# Shaping a minibinder for an archaeal PIN domain

The target is a PIN domain-containing protein from Euryarchaeota. Its site is a largely helical surface where aliphatic, aromatic and charged side chains lie close together.

Target sequence: MKVYLDVCCLCRPFDESLDNRIFLEAEAVLAILAKCRDRWELVISEVISHELNAINSIDKREKTLSFLSLAREHVTLTPDIIRLAESFWYNGVDTYDSLHYACALSTGASFVTVDDSLIKKIMTLPGDQIYTAYNPVPWFMEHDHE

Starting minibinder, 70 residues: MTLKEILREAKKMRKTKSVQEVKEWAFEKAKDKDSQSWIILFQFLDVLENAPPDDDEALEEFIKENVENQ

Here is the predicted structure of the unmutated complex.
Amino acid sequence: MKVYLDVCCLCRPFDESLDNRIFLEAEAVLAILAKCRDRWELVISEVISHELNAINSIDKREKTLSFLSLAREHVTLTPDIIRLAESFWYNGVDTYDSLHYACALSTGASFVTVDDSLIKKIMTLPGDQIYTAYNPVPWFMEHDHE
Amino acid sequence: MTLKEILREAKKMRKTKSVQEVKEWAFEKAKDKDSQSWIILFQFLDVLENAPPDDDEALEEFIKENVENQ
Repeated sequence: MKVYLDVCCLCRPFDESLDNRIFLEAEAVLAILAKCRDRWELVISEVISHELNAINSIDKREKTLSFLSLAREHVTLTPDIIRLAESFWYNGVDTYDSLHYACALSTGASFVTVDDSLIKKIMTLPGDQIYTAYNPVPWFMEHDHE
Repeated sequence: MTLKEILREAKKMRKTKSVQEVKEWAFEKAKDKDSQSWIILFQFLDVLENAPPDDDEALEEFIKENVENQ
């Protein structure tokens, strides 16, 4: 089982909030990462590293970067990945999100994000291919026994 | 061409060329660049698409912050 978590998802455990949804998402992210120590494969990319290194808070940056040591696959950008990301960008997916999703697709990883707007955009992308993205809570619940 | 040269030429080209034409040219020129260069190029082209064709202040600021201030 391969999983690609975007940066907002990886940072969720360090987001301070009383919101029950944010708490459940943080718990789901931590549980996914715990599974990635053994049975699941965490996929990261140069895009994740680039975005994380731009975080101003040293504490948040270092804590989130420590999760990357669990990764078993590290995606480097290729011309094919870039052209795929360009197509998503033309359809309204923001710069980083387009690159993240293209990297995830290139490895066959499930794309997991806490951004509902991004999930909706991905699910409505045009073309012959069916595009999917997941929130960490339902994705973990569906795959927890795998 | 260096990444800096690609970005500066793309900025110049945008004054007379469409966003699509600039993107196609830039992608061809950058095909042998490293991944960090591609990420920076993608961010630059997003700024370029959102700026008016004759207003290059945002593009110049991007180049200074992301390529020249290394």

The binder's third helix supplies most of the starting interface, with help from its second. Each round edits the baseline, the best design so far. All structures and binding effects are model predictions, so experiments could show something different.

## Round 1: S35W + Q36W

What is the expected binding outcome of S35W + Q36W?

Prediction: Likely impaired relative to the baseline. On the third helix, binder Ser35 hydrogen-bonds to target Glu46 and rests against Leu77, while binder Gln36 grazes target His50. With two tryptophans, no reliable pose emerges. Their bulk may crowd this polar edge, though neither is tested alone. The starting design stays.

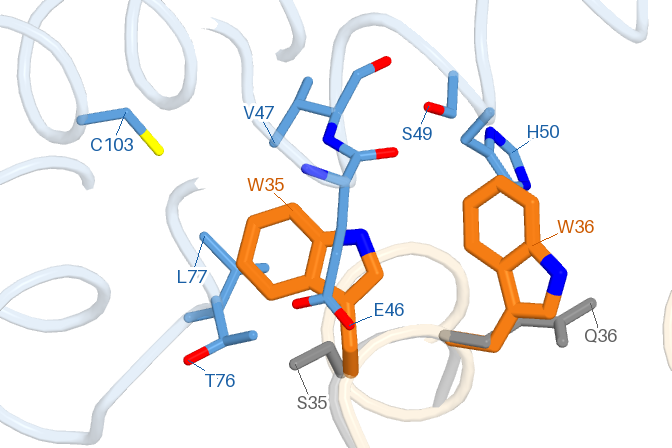
S35W + Q36W laid onto the earlier pose near target Glu46, His50 and Leu77, with old side chains gray, new ones orange and target residues blue. Dashes in these pictures mark polar contacts in a single prediction; a bond that most other predictions lack is treated as absent in the text.

## Round 2: R14K + D46R

Judge the R14K + D46R variant: does binding drop?

Prediction: No, it climbs sharply. Position 14, on the first helix, has no lasting target contact either way. On the third helix, binder Asp46 only brushes target Trp89 and Thr95, whereas arginine lies against Trp89 and forms a salt bridge with Glu86. Binder Lys23 and Glu24 also gain salt bridges, to target Glu86 and Arg83, although Lys23 and Leu45 leave target Trp89. Better charge pairing is a plausible cause, but neither replacement is isolated. Both enter the baseline.

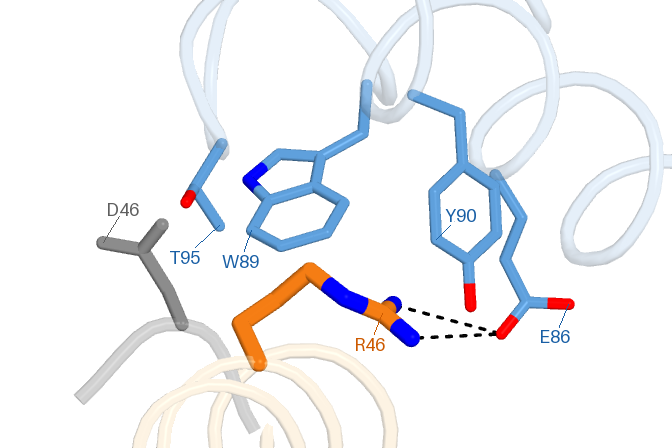
D46R beside target Glu86, Trp89, Tyr90 and Thr95.

## Round 3: R8E + F42W

What is R8E + F42W likely to do to binding?

Prediction: Likely diminish it greatly. Binder Arg8, on the first helix, stays clear of the target. Binder Phe42, on the third, nestles among target Ile82, Ala85, Glu86, Thr95 and Leu99. The variant has no dependable pose. Tryptophan may be too large here, but the charge reversal could also contribute. Neither is kept.

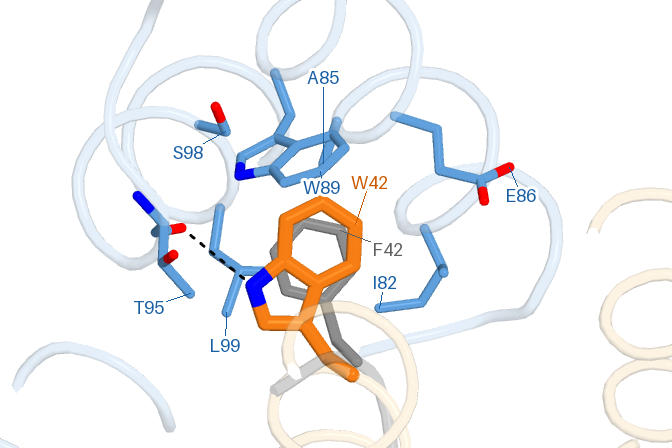
F42W among target Ile82, Ala85, Thr95 and Leu99.

## Round 4: R46E + E49R

Before I order R46E + E49R, does it hurt binding?

Prediction: Yes, binding suffers. Glutamate at binder position 46 hydrogen-bonds to target Trp89, but forfeits the Glu86 salt bridge and sits near the like-charged Asp94. One turn along, binder Glu49 touches target Trp89 and hydrogen-bonds to Tyr90; arginine loses Tyr90 and bonds to the Trp89 backbone instead. The bridge from binder Glu24 to target Arg83 also disappears. Poorer charge matching probably contributes, and the pair is discarded.

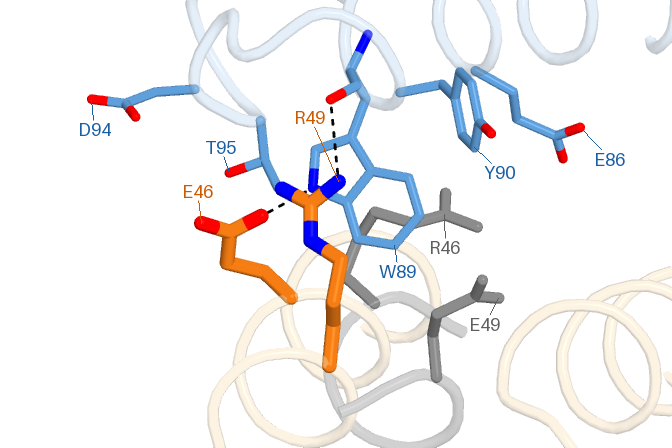
R46E + E49R near target Glu86, Trp89, Tyr90 and Asp94.

## Round 5: W38E + I39L

How should W38E + I39L bind relative to the baseline?

Prediction: Likely much impaired. On the third helix, binder Trp38 covers target Leu77, Pro79 and Ile82, and binder Ile39 meets target Glu46, Val47, His50 and Leu77. The variant cannot be placed with confidence. Putting a charge against a nonpolar patch looks costlier than exchanging two isomers, though the pair does not separate them. The baseline stands.

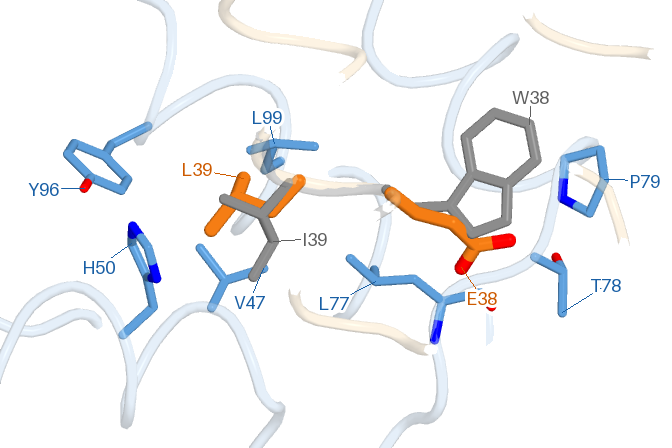
W38E + I39L laid onto the earlier pose near target Val47, His50, Leu77 and Pro79.

## Round 6: Q36V + R46F

Does binding fall with Q36V + R46F?

Prediction: Yes, it falls steeply. Binder Gln36 only skims target Glu46 and His50, but binder Arg46 engages target Glu86 and Trp89. The new pose is uncertain. Phenylalanine cannot form the salt bridge, and valine is less suited to a helix than glutamine, so either could matter. Both are dropped.

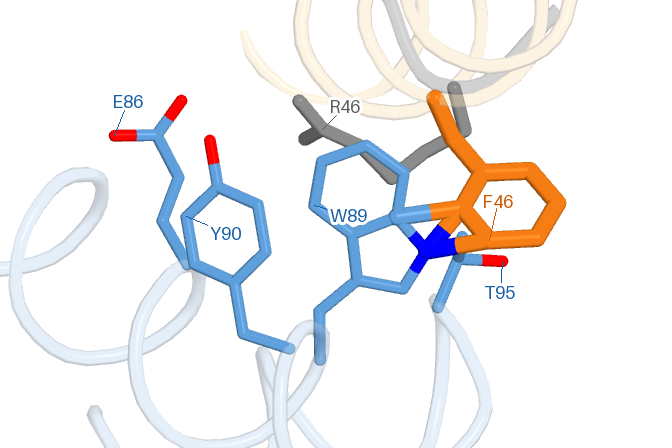
R46F beside target Glu86 and Trp89.

## Round 7: F27A + F42Y

What would F27A + F42Y do to binding?

Prediction: Likely weaken it severely. Binder Phe27, on the second helix, leans on target Ile82 and Arg83, and alanine removes that ring. Tyrosine adds a hydroxyl to binder Phe42's mostly nonpolar pocket. No trustworthy pose results, and either lost packing or a poorly accommodated hydroxyl could be responsible. Both phenylalanines stay.

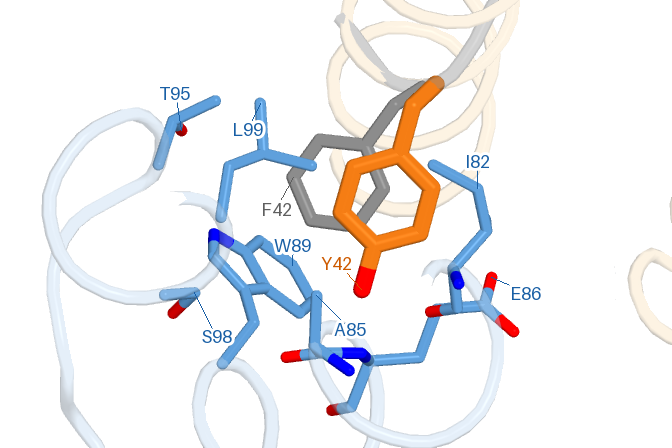
F42Y laid onto the earlier pose among target Ile82, Ala85, Thr95 and Leu99.

## Round 8: F42W

If I order F42W alone, will binding suffer?

Prediction: Yes, badly. Tryptophan keeps all of binder Phe42's partners, adds target Trp89 and Ser98, and hydrogen-bonds to the Thr95 backbone. However, binder Arg46 no longer packs against target Glu86. The larger ring may disturb the neighboring fit, so extra contacts need not mean tighter predicted binding. Phe42 remains.

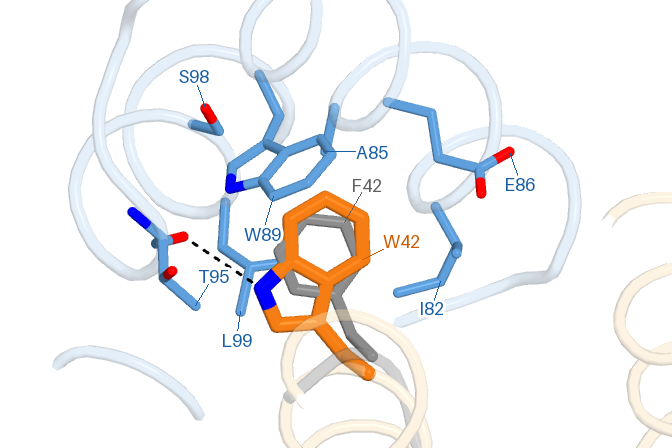
F42W with target Glu86, Trp89, Thr95 and Ser98.

## Round 9: I39L + N50Q

What binding outcome is expected for I39L + N50Q?

Prediction: Likely improved over the baseline. Leucine at binder position 39 keeps target His50 and Leu77 but loses Glu46 and Val47. Farther along the third helix, binder Asn50 hardly reaches target Trp89, while the longer glutamine settles against it. That reach may help, though the replacements arrive together. Both are carried forward.

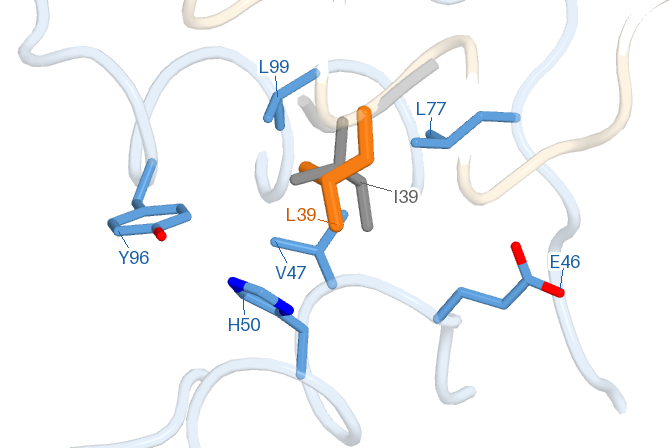
I39L near target Glu46, Val47, His50 and Leu77.

## Round 10: F42W

Judge F42W on this baseline: does binding drop?

Prediction: Yes, it drops. Binder Trp42 again adds target Trp89, Ser98 and a hydrogen bond to the Thr95 backbone, and again binder Arg46 loses its packing against target Glu86. The repetition suggests that this pocket suits the smaller ring. Phenylalanine is retained.

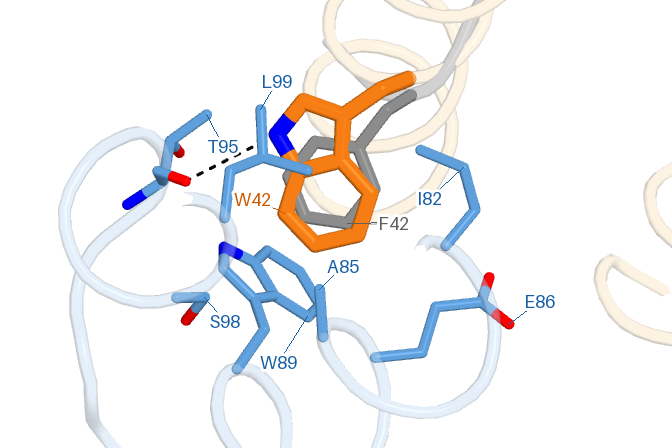
F42W surrounded by target Ile82, Glu86, Trp89, Thr95 and Leu99.

## Round 11: R46S

What is the likely effect of R46S on binding?

Prediction: Likely a large loss. Binder Arg46 offers a long chain to target Trp89 and a positive charge to Glu86. Serine offers neither, and the variant finds no convincing pose. This single replacement shows how much the modelled interface depends on the arginine, which stays.

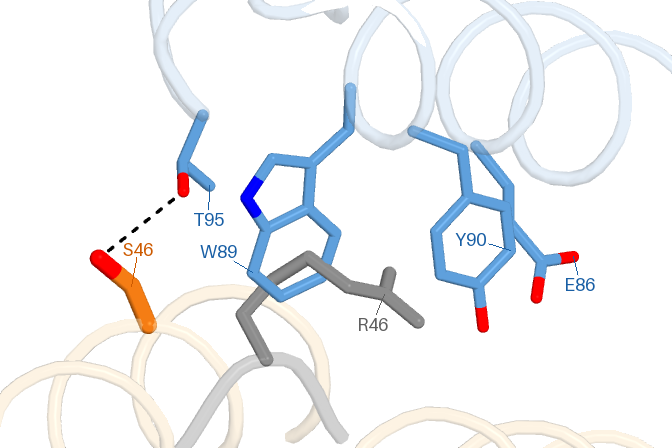
R46S near target Glu86 and Trp89.

## Round 12: F27V

Before F27V goes on the order sheet, does it hurt binding?

Prediction: Yes, it hurts greatly. Binder Phe27 spans target Ile82, Arg83 and Glu86; with valine, the pose becomes unreliable. Valine is hydrophobic but, like alanine in round 7, probably too short to cover this surface. The baseline is unchanged.

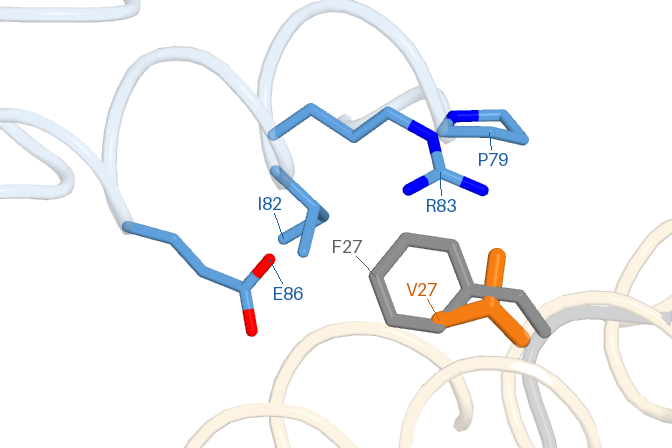
F27V laid onto the earlier pose near target Ile82, Arg83 and Glu86.

## Round 13: L39I

How is L39I expected to compare with the baseline?

Prediction: Likely improved. Restoring isoleucine at binder position 39 recovers target Glu46 and Val47 while keeping His50 and Leu77, although binder Ser35 loses its hydrogen bond to target Glu46. Branching nearer the backbone seems to fit better here. This variant differs from the round 2 design only by N50Q, which points to glutamine as the source of round 9's predicted gain. Ile39 joins Gln50 in the baseline.

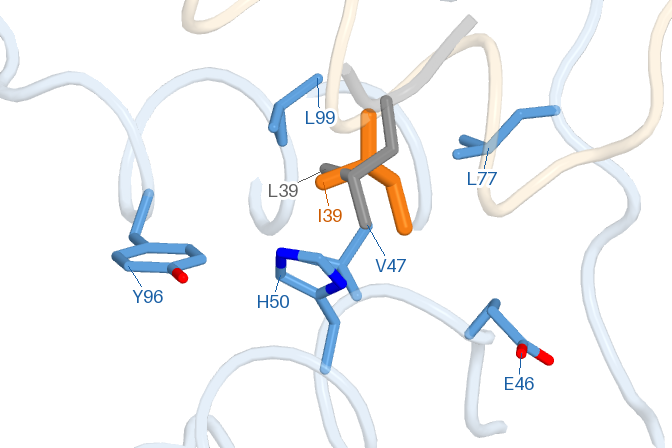
L39I beside target Glu46, Val47, His50 and Leu77.

## Round 14: R46W

Does binding decline with R46W?

Prediction: Yes, it declines sharply. Tryptophan removes binder Arg46's salt bridge to target Glu86, and no credible pose shows it stacking on target Trp89 instead. Together with the acidic, serine and phenylalanine variants, this suggests that the position needs positive charge and that size alone is insufficient. Arginine is kept.

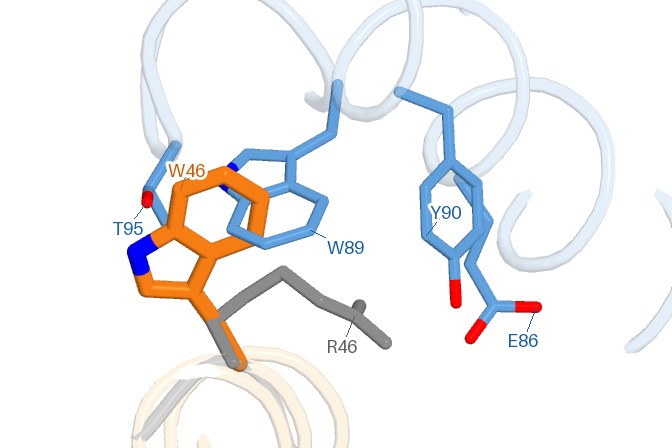
R46W next to target Glu86 and Trp89.

## Round 15: Q43F

What is Q43F likely to do to binding?

Prediction: Likely enhance it. On the third helix, binder Gln43 hydrogen-bonds to target His50 and Tyr96. Phenylalanine gives up those bonds and lies against target Thr95, Tyr96 and Leu99, while the backbone of binder Gln36 gains a hydrogen bond to target Glu46. Extending the nonpolar patch beside binder Phe42 apparently outweighs the lost bonds. Phe43 enters the baseline.

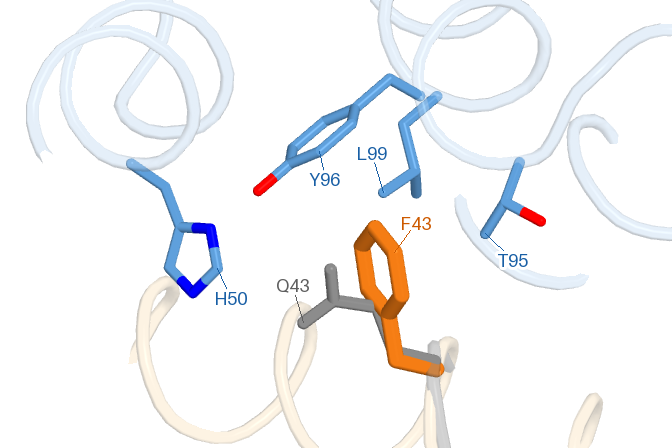
Q43F with target His50, Thr95, Tyr96 and Leu99.

## Round 16: K23Y

Before I order K23Y, would it harm binding?

Prediction: Yes, binding suffers heavily. From the second helix, binder Lys23 rests against target Glu86 and forms a salt bridge with it. Tyrosine is neutral and bulkier, and leaves the pose unresolved. Losing this second positive partner for Glu86 is a likely explanation. Lysine stays.

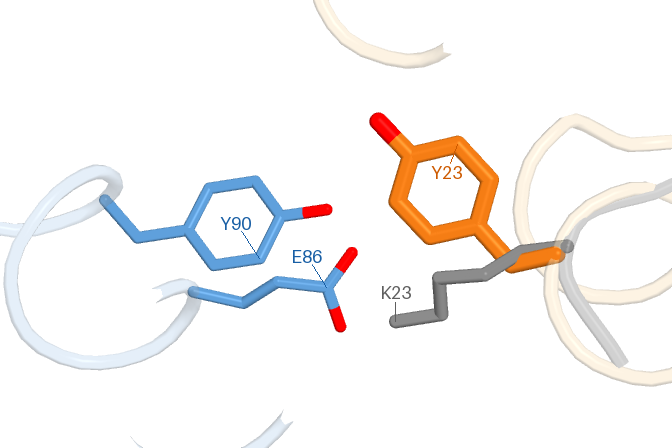
K23Y laid onto the earlier pose near target Glu86 and Tyr90.

## What this target wants from a binder

The best design comes from round 15 and carries R14K + Q43F + D46R + N50Q. It has a confidently modelled interface and is predicted to bind far better than the start.

Final sequence: MTLKEILREAKKMKKTKSVQEVKEWAFEKAKDKDSQSWIILFFFLRVLEQAPPDDDEALEEFIKENVENQ

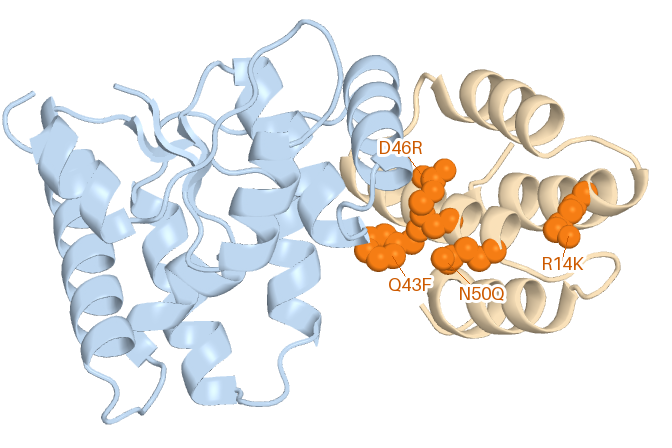
The final complex, with the target pale blue, the binder pale orange and side chains that differ from the start as orange spheres.

The predictions favor a closely fitted hydrophobic center. Binder Phe42 fills the pocket around target Ile82, Ala85 and Leu99, Phe43 covers target Tyr96, and Ile39 reaches target Val47 and Leu77. Binder Phe27 and Trp38 supply broad rings against target Ile82.

Around this center, they favor complementary charges: binder Arg46 and Lys23 for target Glu86, and binder Glu24 for target Arg83. Binder Gln50 reaches target Trp89, and binder Glu49 hydrogen-bonds to target Tyr90.

In the binder, they disfavor enlarging Phe42, shrinking Phe27, using leucine at position 39, and removing the positive charge at 23 or 46. Tryptophans at 35 and 36, glutamate at 38 and arginine at 49 also look best avoided, though that evidence comes only from paired replacements.